Engineering a nanobody against a sulfatase-modifying factor enzyme domain-containing protein

The target was a sulfatase-modifying factor enzyme domain-containing protein, or possibly one domain of it. The site combined a helical stretch with neighboring strands and loops.

Target sequence: MSTDLEPPSVGALVVDTQHVTFGEFRAVVGPRWRLRSLSGGAEWEAEPERVRPVDPMERLRAETDRANARSRGERL

Starting nanobody: EVQLQESGGGLVQAGGSLRLSCAASGSISSIYEAGWYRQAPGKQREVVAVIDDDGNAAYVDSVKGRFTISRDNAKNTVYLQMNSLKPEDTAVYYCNVILGPFGGDDEWGKGTLVTVSS

Backbone model:
């Protein structure tokens, strides 16, 4: 496996293409990346190859989802 | 290290226009993605507009048709043209830039106040 993928910055908004959902990058865990839900603080691990950056429309949606969760006082 | 310099805020009458600028400088080759956000008193910061390195832009519905985000890659500068301003647009406007496809909130300006009087 040839991978020199630099991991995202902590807090970066990404798409997990396997689970078809947004995530916030938290940490590298062995060969995988730990992502956190924008709405509830749940975390999971994703293969780096199945994670991609958000595009402009996705960023708008993800940022809005994150802001709405913070307005409700949900833990992140 | 990247430094952001925001300008263009101020007091304007409803129906008026302002252009915000955000110049990025420092150890930077180019901006990957940039955005304008705003925070009105008592509210959460909200995204307003985003533009990627290809010039693709997206806007929240409340500003679509009135605001235009643009960028000048040669100057590493991002703009927000705000037309037909309304009192509801009153907020501190923040610029954010992302330097790579997986960048986070690495650098934010201090914000520039836009006040729209009725």
């Amino acid at each position: 496996m040839s991978t020199d993928l630099e991991p995202p910055s902590v807090g970066a908004l990404v798409v997990d293409t396997q689970h078809v959902t947004f995530g916030e990058f938290r940490a590298v865990v062995g060969p995988r990346w730990r992502l956190r839900s924008l709405s509830g603080g749940a975390e999971w691990e994703a293969e780096p190859e199945r994670v991609r950056p958000v595009d402009p429309m996705e960023r708008l949606r993800a940022e809005t989802d994150r802001a709405n969760a913070r307005s409700r006082g949900e833990r992140l | 290290e990247v430094q952001l310099q925001e300008s263009g805020g101020g007091l304007v009458q409803a129906g008026g226009s302002l252009r915000l600028s955000c110049a990025a400088s420092g150890s930077i080759s180019s901006i990957y993605e940039a955005g304008w956000y705003r925070q009105a008193p008592g509210k959460q910061r909200e995204v307003v507009a985003v533009i990627d390195d290809d010039g693709n832009a997206a806007y929240v519905d409340s500003v679509k048709g009135r605001f235009t985000i643009s960028r000048d890659n040669a100057k590493n500068t991002v703009y927000l043209q705000m037309n037909s301003l309304k009192p509801e647009d009153t907020a501190v406007y923040y610029c954010n830039v992302i330097l790579g496809p997986f960048g986070g909130d690495d650098e934010w300006g201090k914000g520039t106040l836009v006040t729209v009087s009725s």

Each structure and effect reported here came from computational prediction rather than measurement. Residues were numbered sequentially along each chain, without an antibody numbering scheme.

In the starting model, the binder's CDR2 and framework lay against target helix residues including P56, L60 and E63, while CDR3 reached the strands and loops. Binder E33 and D105 formed salt bridges with target R59 and R66, respectively. Each candidate was made from, and compared with, the parent sequence, meaning the best design up to that point.

1. A58L/F102V/D106Q was predicted to make the nanobody bind far worse. In the parent, binder A58 rested on target P56, M57 and L60, and binder D106 grazed target S9. Binder F102 nestled among target P8, V14, W33, V51, R52 and P53. The candidate could not be placed reliably; crowding at 58 or loss of the aromatic ring may have been responsible.

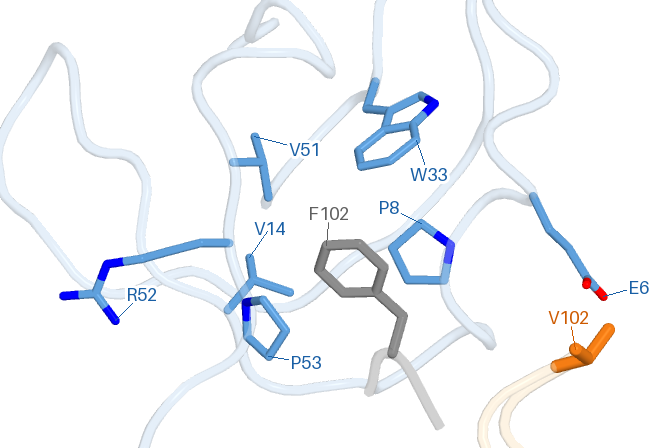
F102V overlaid on the parent's pose near target P8, V14, W33 and P53, with the old side chain gray, the new one orange and target residues blue. Here and below, any dashes link polar atoms that lie close in one sampled model; the description keeps to bonds found in a majority of the models.

2. With E33Q, the modelled interaction benefited. In CDR1, the salt bridge to target R59 gave way to hydrogen bonds with R59 and the target V54 backbone, while binder V60 gained packing against target L60. An amide can donate as well as accept hydrogen bonds, which probably suited this pair of partners. The substitution was kept.

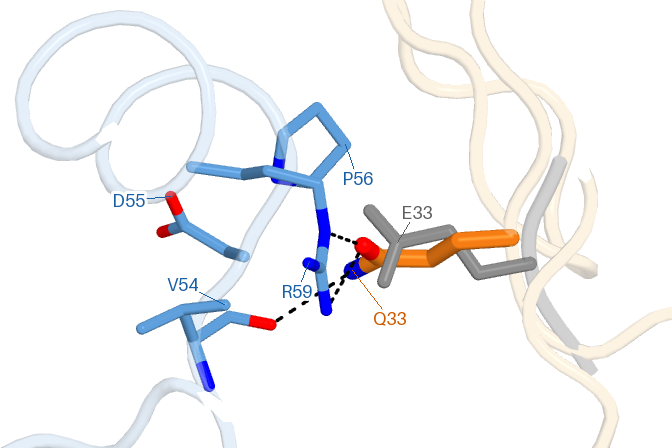
E33Q beside target V54, D55, P56 and R59.

3. G103K/D105Y increased predicted affinity. In CDR3, D105 had no stable contact in the current parent, whereas tyrosine lay against target E63 and hydrogen-bonded to it. Binder K103, like the glycine, only brushed target S9 and A12, and also grazed R59. Removing a negative charge near E63 may have helped, although neither substitution was tested alone. Both were carried forward.

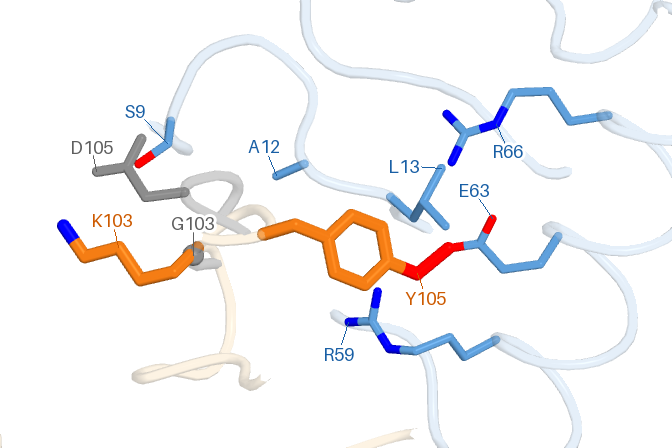
G103K/D105Y with target S9, A12, R59, E63 and R66.

4. Y32D/Y105Q was expected to make the nanobody bind worse. Binder Q105 preserved the hydrogen bond to target E63 but lacked the ring's packing, and CDR1 position 32 lost its light contact with target P53 and V54. Either loss could have mattered, and the parent sequence was retained.

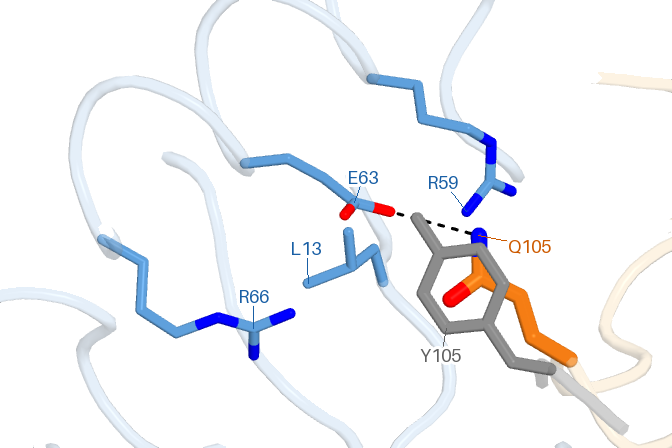
Y105Q with target L13, R59, E63 and R66.

5. The computed interaction benefited from D52Q. Both side chains at this CDR2 position rested on target P56, but binder Q33 now also packed against target R59. A neutral amide may have been more comfortable than a carboxylate near target D55. Q52 entered the parent sequence.

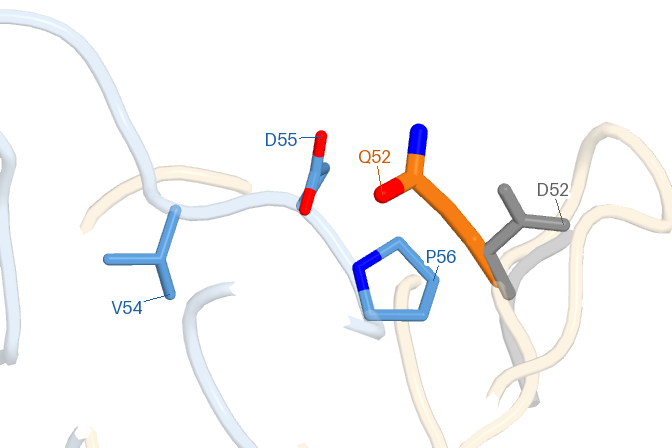
D52Q beside target V54, D55 and P56.

6. Q33D/V50L sharply decreased predicted affinity and was discarded. Binder Q33 had hydrogen-bonded to target V54 and R59, while V50 in CDR2 lay against target P56 and R59. No dependable pose emerged. Aspartate lacks glutamine's reach and donor group, and leucine may have been too large.

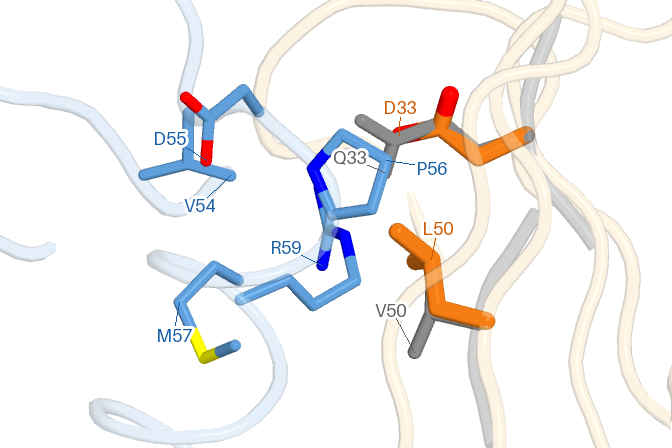
Q33D/V50L overlaid on the parent's pose near target V54, P56 and R59.

7. Y59S was predicted to leave binding about the same and was not adopted. Either residue at this CDR2 position only skimmed target L60, suggesting that the ring contributed little. Elsewhere, binder Q44 gained a hydrogen bond to the target A67 backbone, and binder Q33 lost its packing against target R59.

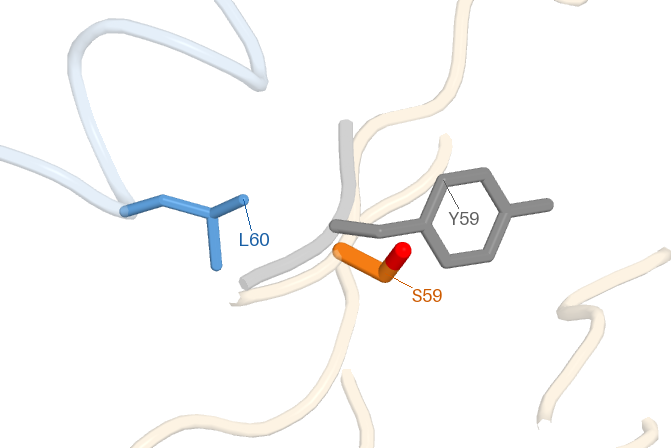
Y59S beside target L60.

8. The modelled interaction was essentially unaffected by Y59L, so the parent stood. Leucine also made only glancing contact with target L60, consistent with a peripheral position. Binder Q33 and Y105 lost their packing against target R59 and E63, respectively, at no evident cost.

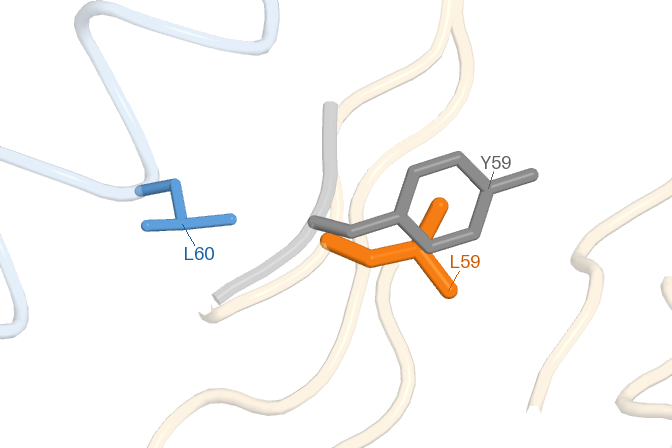
Y59L beside target L60.

9. Y59S/Y105L/D106S increased computed affinity. Binder L105 gave up tyrosine's hydrogen bond and packing, only grazing target E63 and R66, while position 106 had no stable contact before or after. Binder S59 still skimmed target L60, and the changes at binder Q44 and Q33 seen with Y59S recurred. The contacts did not explain the gain, though the neutrality of Y59S alone suggested a role for the CDR3 pair. All three substitutions were kept.

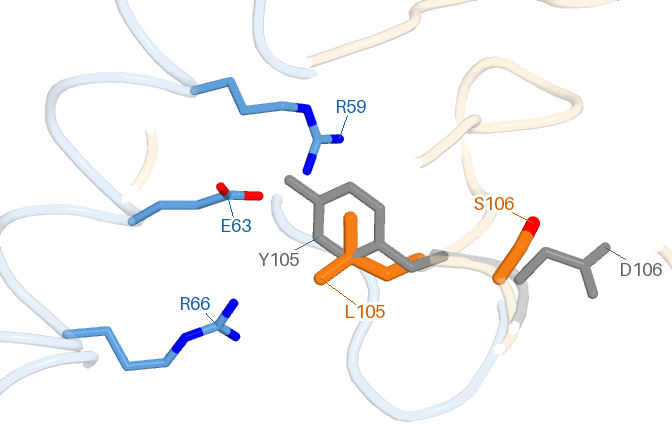
Y105L/D106S with target R59, E63 and R66.

10. A58F/S59F/F102L was predicted to make the nanobody bind far worse and was dropped. The model gave no reliable placement. Phenylalanine may have overfilled alanine's space against target P56, M57 and L60, or leucine may have fitted poorly in the pocket around target W33. Binder S59 had little contact to lose.

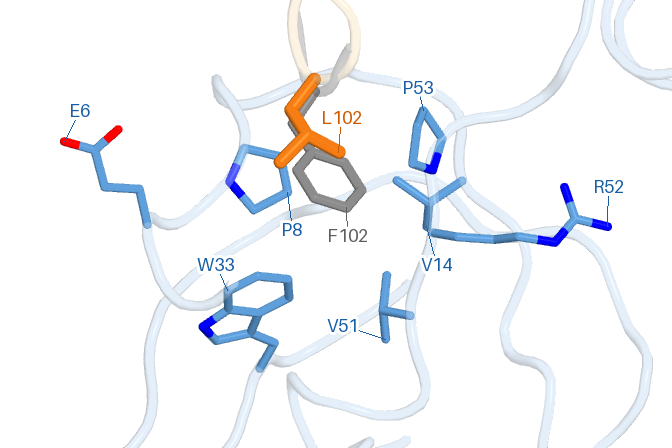
F102L with target P8, V14, W33, V51 and P53.

11. The computed interaction suffered greatly with Y32H/I98V/L105I, leaving the parent in place. Shortening CDR3 residue I98 reduced its packing against target R59 to a light touch. Binder position 32 lost its faint contacts with target P53 and V54, as did 105 with target E63 and R66. These small losses may have added up.

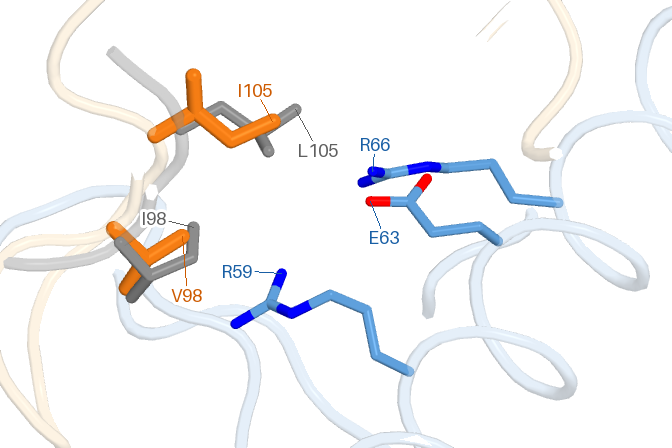
I98V/L105I with target R59, E63 and R66.

12. Q33K/I51G/I98L greatly decreased predicted affinity and was set aside. Binder Q33 and I98 had both engaged target R59, while binder I51 grazed target P56. The candidate's pose was uncertain. Lysine may have repelled the arginine, leucine altered the packing, or glycine loosened the CDR2 strand.

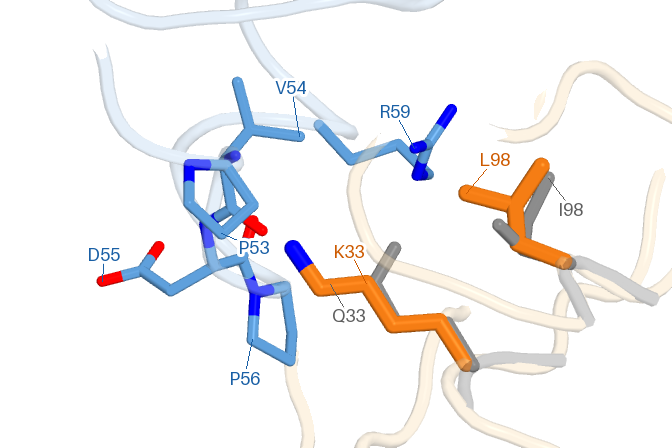
Q33K/I98L overlaid on the parent's pose near target V54, P56 and R59.

13. V50T/A58P/P101F was expected to make the nanobody bind far worse and was not kept. Binder V50 and A58 had covered the patch around target P56 and L60, and binder P101 had rested on target P53. Without a trustworthy pose, added polarity at 50 and altered backbone geometry at 58 or 101 all remained plausible causes.

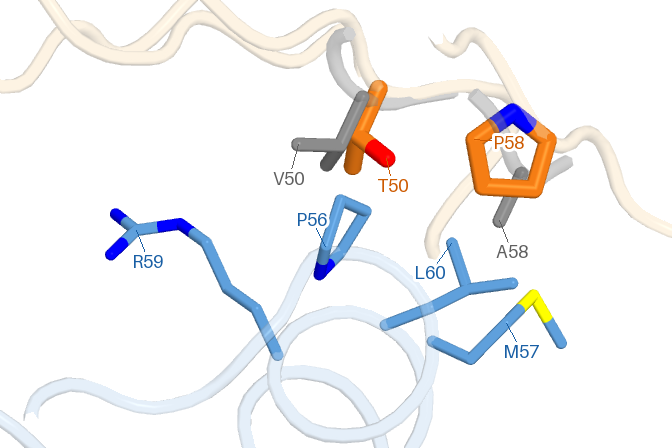
V50T/A58P with target P56, M57, R59 and L60.

14. The modelled interaction suffered severely with Q52L/A57M/S59V, which was rejected. Binder Q52 had packed against target P56, while binder A57 and S59 only brushed target P56 and L60, respectively. The more hydrophobic CDR2 yielded no convincing pose, and the old contacts did not reveal why.

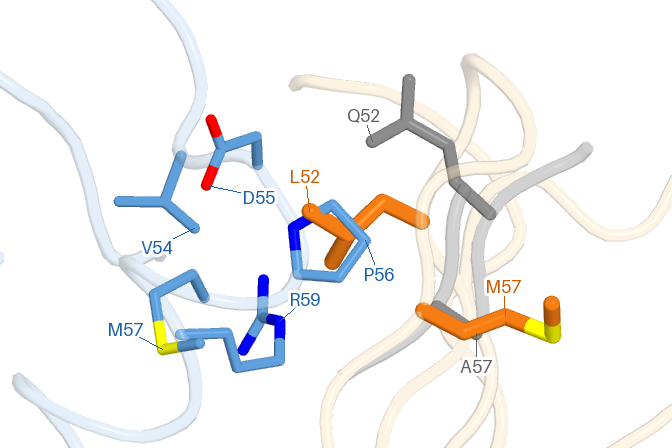
Q52L/A57M overlaid on the parent's pose near target D55, P56 and M57.

15. F102Q sharply decreased predicted affinity, so phenylalanine stayed. Its ring had occupied the pocket lined by target P8, V14, W33, V51, R52 and P53, and its backbone had hydrogen-bonded to that of target S9. This substitution alone left the model unable to settle on a pose, probably because a polar amide could not replace the ring in largely nonpolar surroundings.

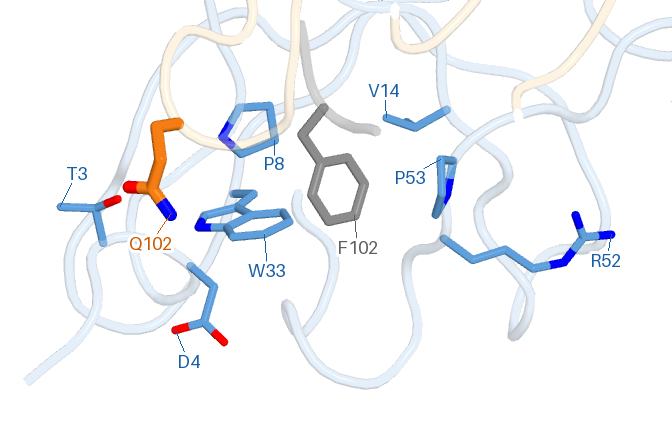
F102Q overlaid on the parent's pose near target P8, V14, W33, R52 and P53.

16. A58I/S59G/G104P was predicted to make the nanobody bind far worse and was discarded. Binder positions 58 and 59 kept their partners, and binder P104 packed against target G11 where glycine had grazed S9 and A12. However, binder Q44 lost its hydrogen bond to target A67. Extra bulk or changed backbone flexibility may have shifted the fit.

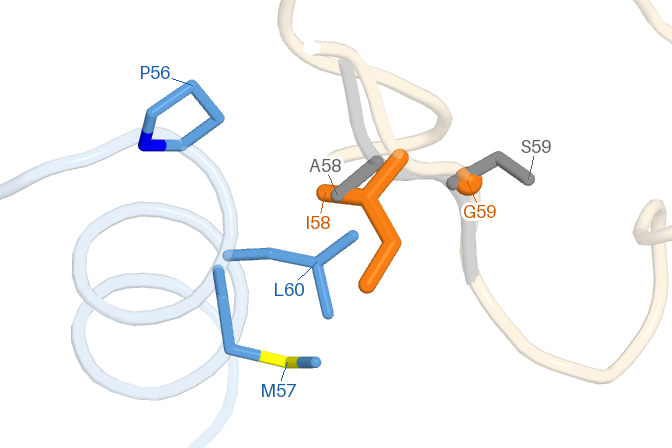
A58I/S59G with target P56, M57 and L60.

Candidate 9 was the best overall. It carried E33Q/D52Q/Y59S/G103K/D105L/D106S and was predicted to bind far better than the starting nanobody, with a confidently modelled interface.

Final sequence: EVQLQESGGGLVQAGGSLRLSCAASGSISSIYQAGWYRQAPGKQREVVAVIQDDGNAASVDSVKGRFTISRDNAKNTVYLQMNSLKPEDTAVYYCNVILGPFKGLSEWGKGTLVTVSS

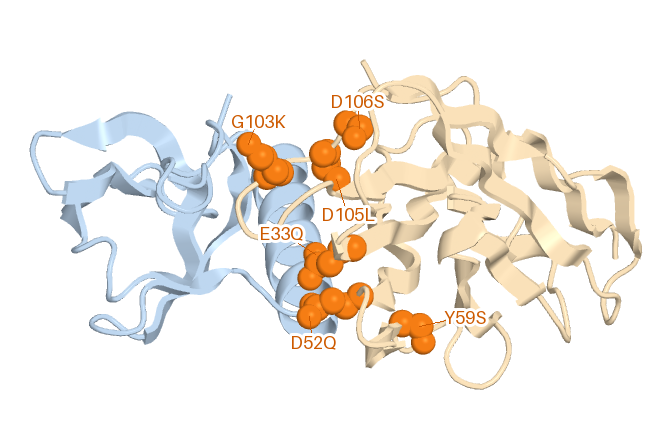
The final complex, with the target pale blue, the binder pale orange and side chains that differ from the start as orange spheres.

The predictions favored a binder with phenylalanine at 102 in the pocket around target W33, and P101 beside it on target P53. Compact nonpolar binder residues V47, V50 and A58 covered the helical patch around target P56 and L60, while binder I98 lay against target R59. Framework Y37 and Q44 supplied hydrogen bonds to target E63 and A67, although they, like V47, were never varied.

Glutamine was favored over the starting acids at binder positions 33, where it bridged target V54 and R59, and 52, where it met target P56. Uncharged residues at binder 105 and 106 appeared in favored combinations, and position 59 accepted tyrosine, serine or leucine. The clearest change to avoid was replacing the F102 ring with a polar side chain such as glutamine. On the weaker evidence of combined substitutions, the predictions also disfavored aliphatic residues at 102, bulk or proline at 58, aspartate or lysine at 33, and replacement of binder Y32, V50 or I98.